Engineer: The target is the NAD-binding component of a bacterial Trk potassium transport system: MFEKAKDVLVIGLGIFGYELAVKLAKEGLNVLAVDKNTKIINQIKDEVTDALVADAANEDALKELSVDKFDKIILGLSSNFESLILCITYLRKLGAKNIIAKASTNIQKEILLKIGADEVILPEKEIATKLAEKIARPNILDFFELGDETAVATIKVPEKFYNKSLAEIDLRRKHNITAIILIRDGRAKLIKDASLKLEKGDELVVAGEEDSIKKVFSK

The starting design is a 68-residue minibinder: PSEEEIRLMEDLAWYRNLLRLLQRRLDYLENSPYPEAYAYKMRFIRLLIAASKEIISDLEAALARVRQ

Folding the sequences together gives this model.
Amino acid sequence: MFEKAKDVLVIGLGIFGYELAVKLAKEGLNVLAVDKNTKIINQIKDEVTDALVADAANEDALKELSVDKFDKIILGLSSNFESLILCITYLRKLGAKNIIAKASTNIQKEILLKIGADEVILPEKEIATKLAEKIARPNILDFFELGDETAVATIKVPEKFYNKSLAEIDLRRKHNITAIILIRDGRAKLIKDASLKLEKGDELVVAGEEDSIKKVFSK
Amino acid sequence: PSEEEIRLMEDLAWYRNLLRLLQRRLDYLENSPYPEAYAYKMRFIRLLIAASKEIISDLEAALARVRQ
């Protein structure tokens, strides 16, 4: 159905674009990296397939790149939204196959999708959200959505549950949360006995409604 | 049906739904453009599927005993 990307154009080599281009090249993709800053191009040229100095807001510069031959084009242009809009507009006019843009806000994302981006990512917002959740909910060590508002989480047993059994806590009936795996002393085992008392350092793999897990195990 | 039978049926329905969601998520990742990027997550989901199947089997046996 979808072909594996082989030829990738990365335009805009700030921290995100630079790291992405290098990592894609390490995965064996053919990467052309483009930025108007000559110093950045000199830094990246030996880490990607090819690197070129060009102004992505200039249609004539984009014409010279044969942009329609790339399987994906990623735009890391975040410091000048006007340039990003112009670049997407010209790329669509020139027959680009697939455009992934970086945005800073949800409003920018909506605009970029309307003007022709195929996908828009918000990396700073996504990272800040992940970090805020880690800080706010230190007992939730991992959290994985399954859909239908259901998630699986690995949690560090909070102090309020020390020396209590799963039967006493009654997660299933009180909170609609099921404990599946106990991790103790680096060993994971299936929970078959609800009378086992929880201890400091225990971790549980639980499943249940997303908000219930966050509420019960946040503190 | 008894209170225990009702409880077992509710638990069984819960785990069967969890298994369905786990299988759906695994299928999604296996058919993604770059499944290698999710190798660890897919292994973890397969572990949870196996654990869920074992729990379901135990619940089915318990339900059968209660219904005798």

How does it sit?

Analyst: The structures and outcomes here are all predictions, untested by experiment. Two binder helices lie across the target's strands. On helix 1, W14 and Y15 meet target T178, L18 meets A207, and L21 and L22 cover L146. On helix 2, K41 and I45 touch target F144, while F44 and L48 rest on V152. Salt bridges link the binder to target D148, R172 and K192.

Engineer: With that as the baseline, what does L21W do?

Analyst: It is expected to be a far weaker binder. Leucine nestles among target L146, D148 and T150, whereas the tryptophan candidate has no reliable placement. The large ring probably does not fit.

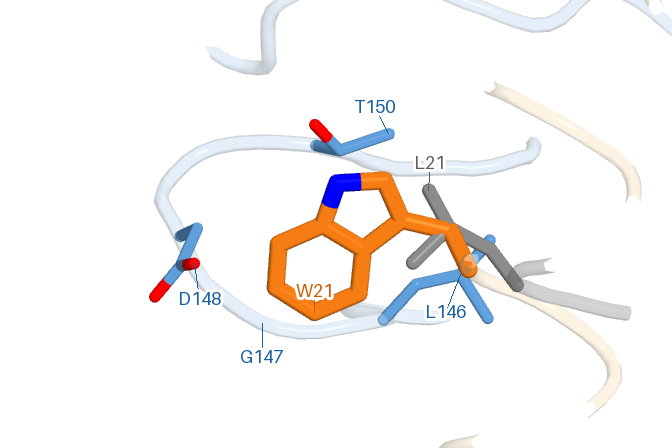
L21W beside target L146, D148 and T150, with the old side chain gray, the new one orange and target residues blue. The close-ups each come from a single predicted structure, whose polar contacts are dashed; the text goes by what most predictions agree on, which may be fewer bonds.

Engineer: And W14N?

Analyst: Predicted binding is about the same. Tryptophan lies against target R172, T178 and G208 and hydrogen-bonds to T178. Asparagine hydrogen-bonds to both R172 and T178, though binder D11 loses its salt bridge to R172. The gains and losses may cancel, and W14 stays.

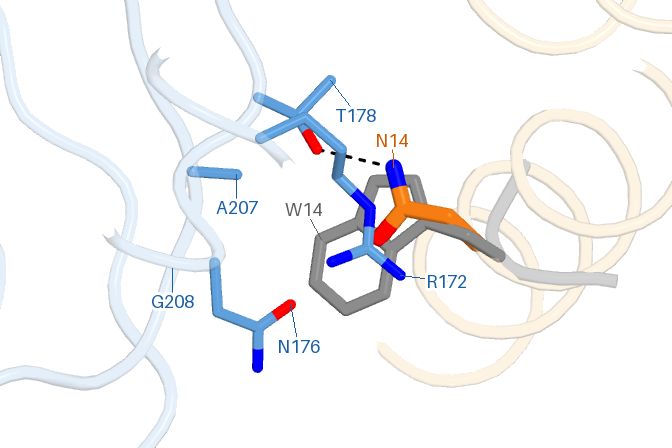
W14N near target R172, T178 and G208.

Engineer: What about Y40R, on helix 2?

Analyst: It is expected to bind about as well. Neither side chain holds a steady contact with the target in this setting, and tyrosine is kept.

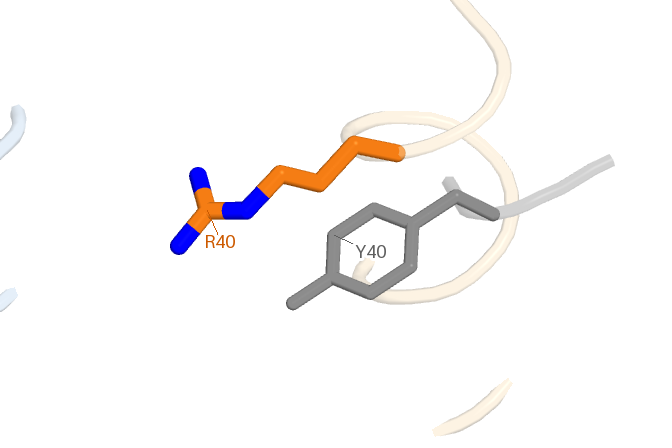
Y40R, with no target residue close enough to draw.

Engineer: How does R24K fare?

Analyst: Expected binding is essentially unchanged. Lysine keeps the charge but loses arginine's salt bridge from helix 1 to target D148, suggesting that this bridge contributes little.

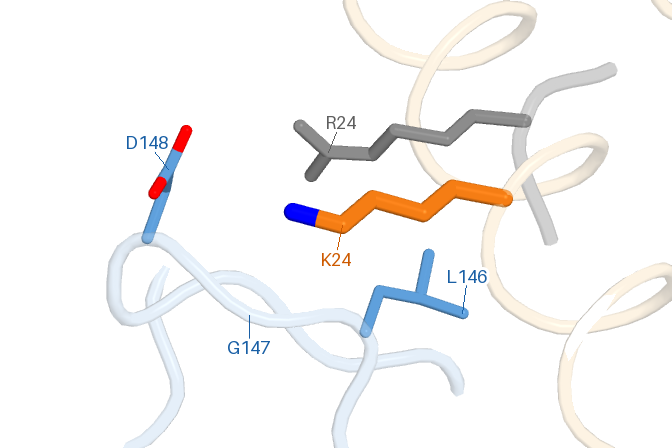
R24K near target L146, G147 and D148.

Engineer: What happens with L21R?

Analyst: A weaker binder is expected. Leucine's contacts with target L146, D148 and T150 give way to an uncertain binding arrangement, despite the negative charge nearby. Taken with tryptophan, this suggests the site prefers a compact hydrophobic side chain.

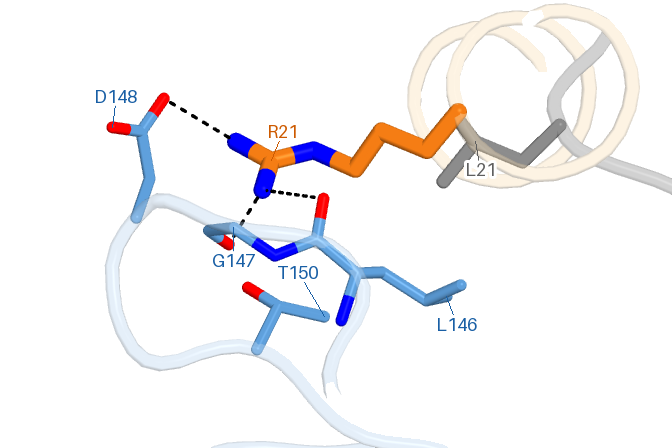
L21R beside target L146, D148 and T150.

Engineer: And R24G?

Analyst: The candidate is predicted to bind much like the baseline, which stays. Glycine gives up the bridge to target D148, and binder L21 also loses touch with that residue. Again, the arginine looks dispensable.

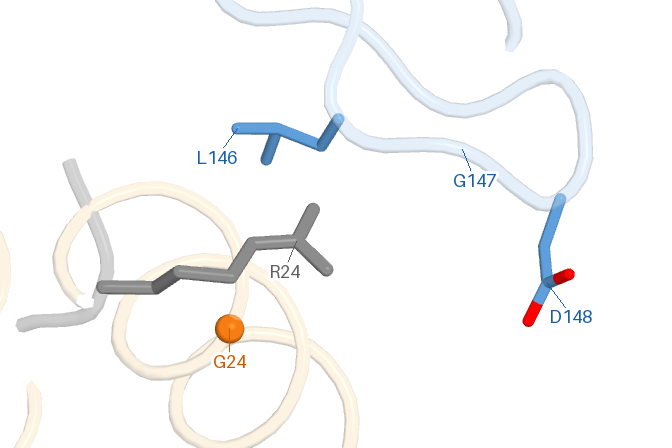
R24G near target L146, G147 and D148.

Engineer: What does the charge reversal R7E do?

Analyst: It leaves expected binding about level. On helix 1, arginine lies against the similarly charged target R173, while glutamate only grazes it. Removing the repulsion brings no clear benefit, perhaps because no salt bridge replaces it.

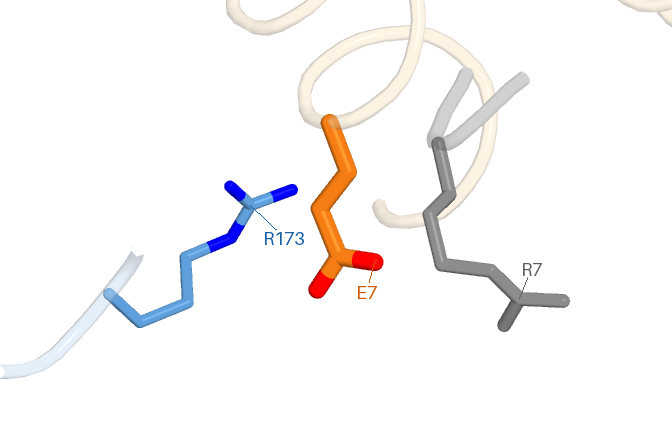
R7E beside target R173.

Engineer: How about Y15F?

Analyst: This is expected to be a stronger binder, and it becomes the baseline. Both rings rest against target T178. Binder F44 gains a contact with target V205, but that also appears in several neutral candidates, so the contacts do not explain the improvement. Possibly, dropping the hydroxyl avoids the cost of burying a polar group.

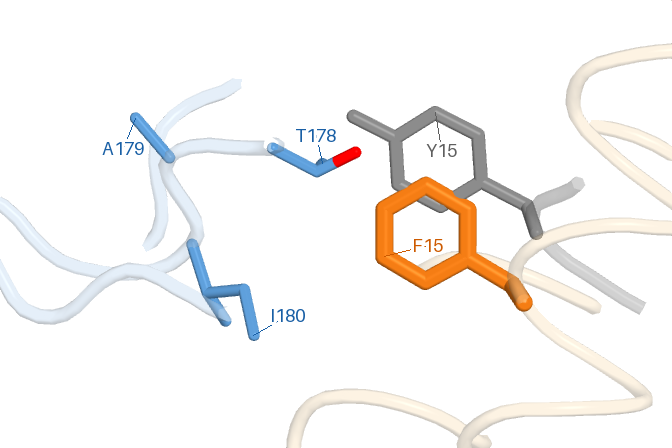
Y15F near target T178, A179 and I180.

Engineer: With F15 in place, what about E36V?

Analyst: No real shift in binding is predicted. The helix 2 glutamate has no steady target partner, and valine only brushes target E27. Binder P33 loses a contact with target E119 at no apparent cost. E36 stays.

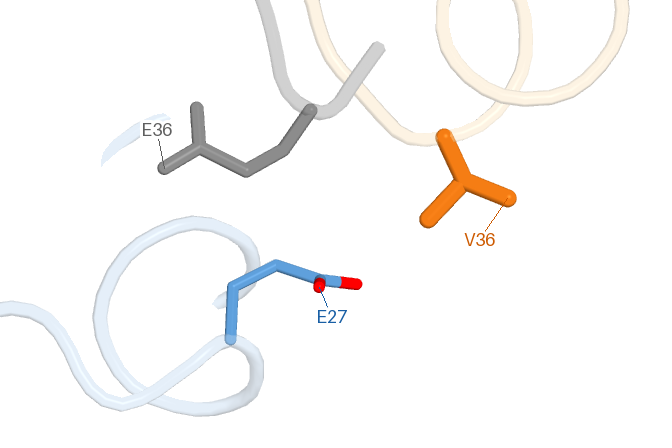
E36V near target E27, with the old binder laid onto the new pose.

Engineer: And L48M?

Analyst: A stronger binder is expected, so the change is carried forward. Leucine meets target V152, while methionine also reaches I180 and V205. Its longer, flexible chain plausibly fills this hydrophobic patch better. Elsewhere, binder F15 gains contact with target I180, binder R25 hydrogen-bonds to the target E145 backbone, and binder Y40 to target D142, although binder I45 leaves target F144.

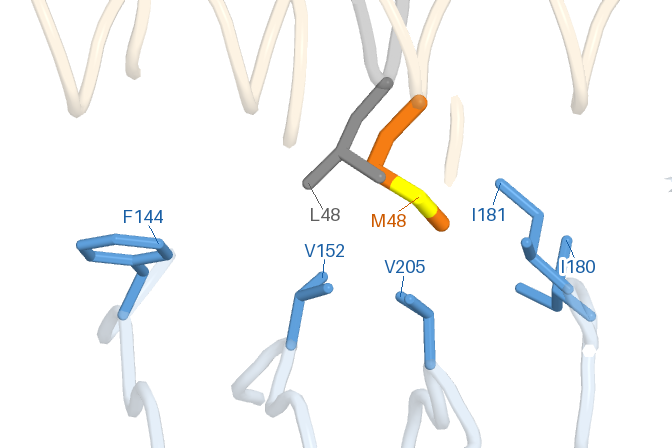
L48M among target V152, I180 and V205.

Engineer: What does A51L do?

Analyst: That candidate is expected to be a far weaker binder. Alanine on helix 2 just skims target I180, I181 and L190. Leucine presses against the latter two, but binder Y40, M48 and E54 lose their packing against target D142, V152 and L190, respectively. The extra bulk may lever the helix out of position, which a new backbone hydrogen bond between binder E10 and target R172 apparently cannot offset.

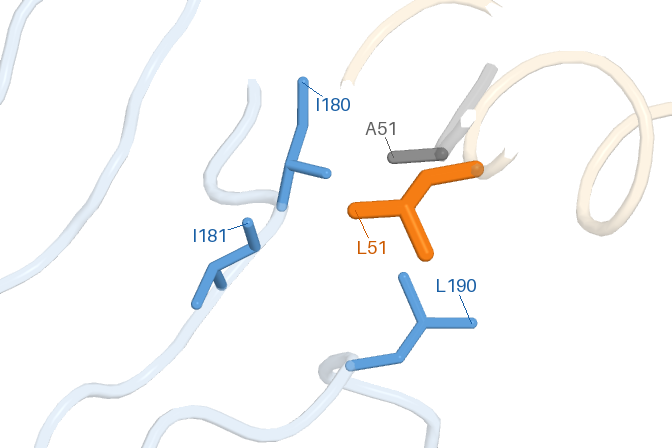
A51L facing target I180, I181 and L190.

Engineer: How does F44H compare?

Analyst: A much weaker binder is expected. Phenylalanine covers target F144, V152 and V205. Histidine misses V152, and binder Y40 loses its hold on target D142 and F144. A smaller, more polar ring seems poorly suited to this greasy surface.

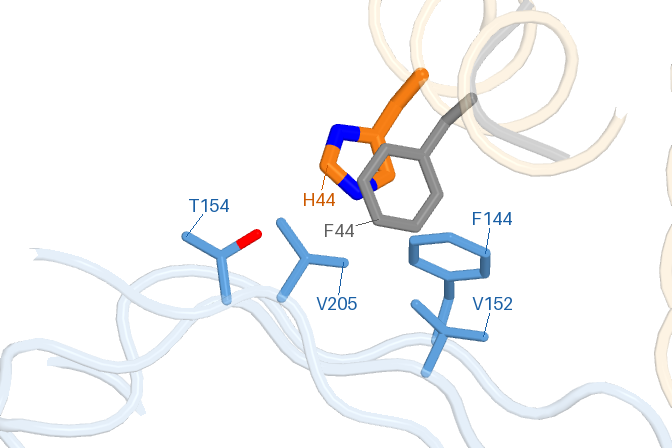
F44H among target F144, V152 and V205.

Engineer: And R20Y, on helix 1?

Analyst: It is expected to be a comparable binder, and R20 remains. The salt bridge to target D148 disappears and tyrosine finds no lasting partner, while binder P33 gains a backbone hydrogen bond to target K72. Neither bridge to D148 appears essential on its own.

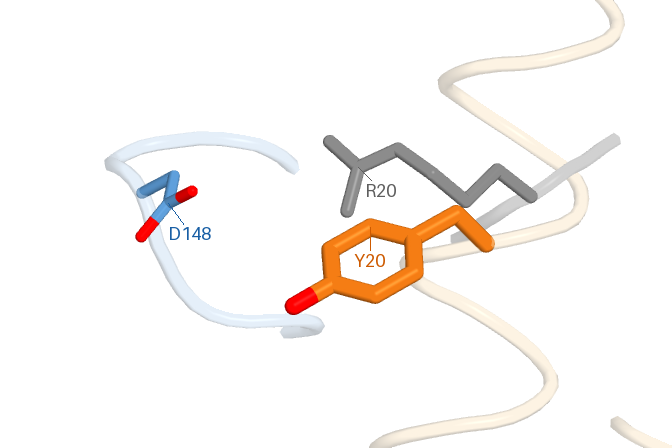
R20Y near target D148.

Engineer: What about N31W?

Analyst: Predicted binding hardly moves, so the baseline holds. The helix 1 asparagine only brushes target M1 and F2, and tryptophan makes no steady contact, so its added surface seems to go unused.

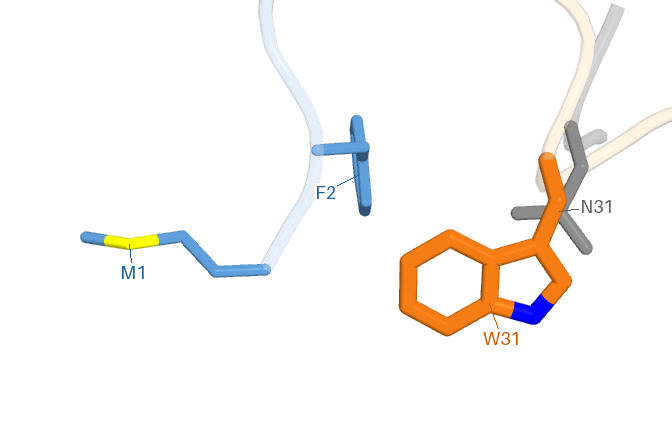
N31W near target M1 and F2.

Engineer: What does K41E do?

Analyst: It is expected to give a stronger binder and joins the baseline. Both side chains lean on target F144. Binder F44 gains contact with target D142, while binder R25 loses its hydrogen bond to target E145 and binder M48 leaves target V152. These shifts offer no clear explanation. The reversed charge might help through electrostatics within the binder, but that is conjecture.

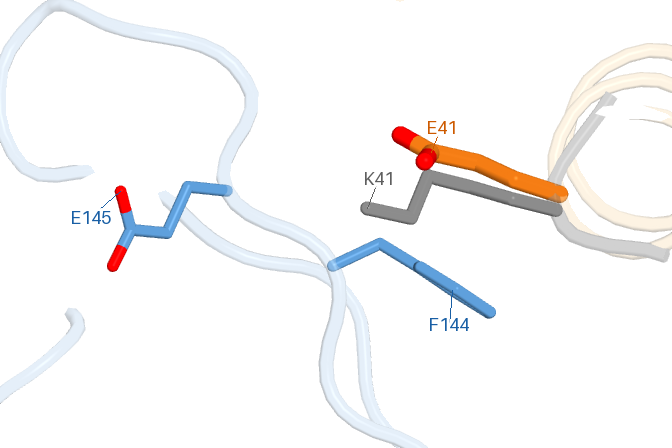
K41E beside target F144 and E145.

Engineer: And F44W?

Analyst: The expectation is a weaker binder. Tryptophan keeps target F144 and V205 but loses D142 and V152, although binder M48 regains the latter. Both replacements for phenylalanine lose V152, which suggests that ring shape matters here along with hydrophobicity.

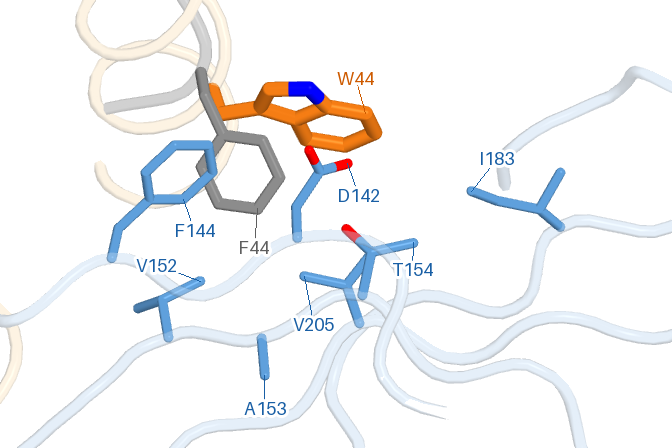
F44W among target D142, F144, V152 and V205.

Engineer: Which candidate comes out best overall?

Analyst: Y15F/K41E/L48M, which is expected to be a far stronger binder than the start and has a confidently modelled interface. Its sequence is: PSEEEIRLMEDLAWFRNLLRLLQRRLDYLENSPYPEAYAYEMRFIRLMIAASKEIISDLEAALARVRQ

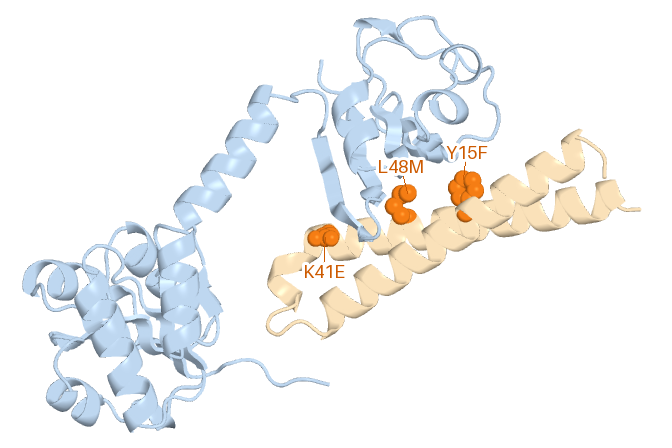
The whole final complex, with the target pale blue, the binder pale orange and the Y15F/K41E/L48M side chains as orange spheres.

Engineer: So what does this target want from a binder?

Analyst: The predictions favor closely fitted hydrophobic side chains across its strands. On helix 1, that means leucine at 21 against target L146 and T150, and phenylalanine at 15 against target T178 and I180. On helix 2, it means phenylalanine at 44 over target F144, V152 and V205, methionine at 48 reaching target I180 and V205, and a small alanine at 51. Glutamate is favored over lysine at 41, for unclear reasons.

Binder positions 7, 14, 20, 24, 31 and 36 tolerate the changes tried. So does 40 in the starting design, though its tyrosine engages target D142 and F144 in the final one. The predictions argue against extra bulk at 21 or 51, arginine at 21, and a more polar or larger ring at 44.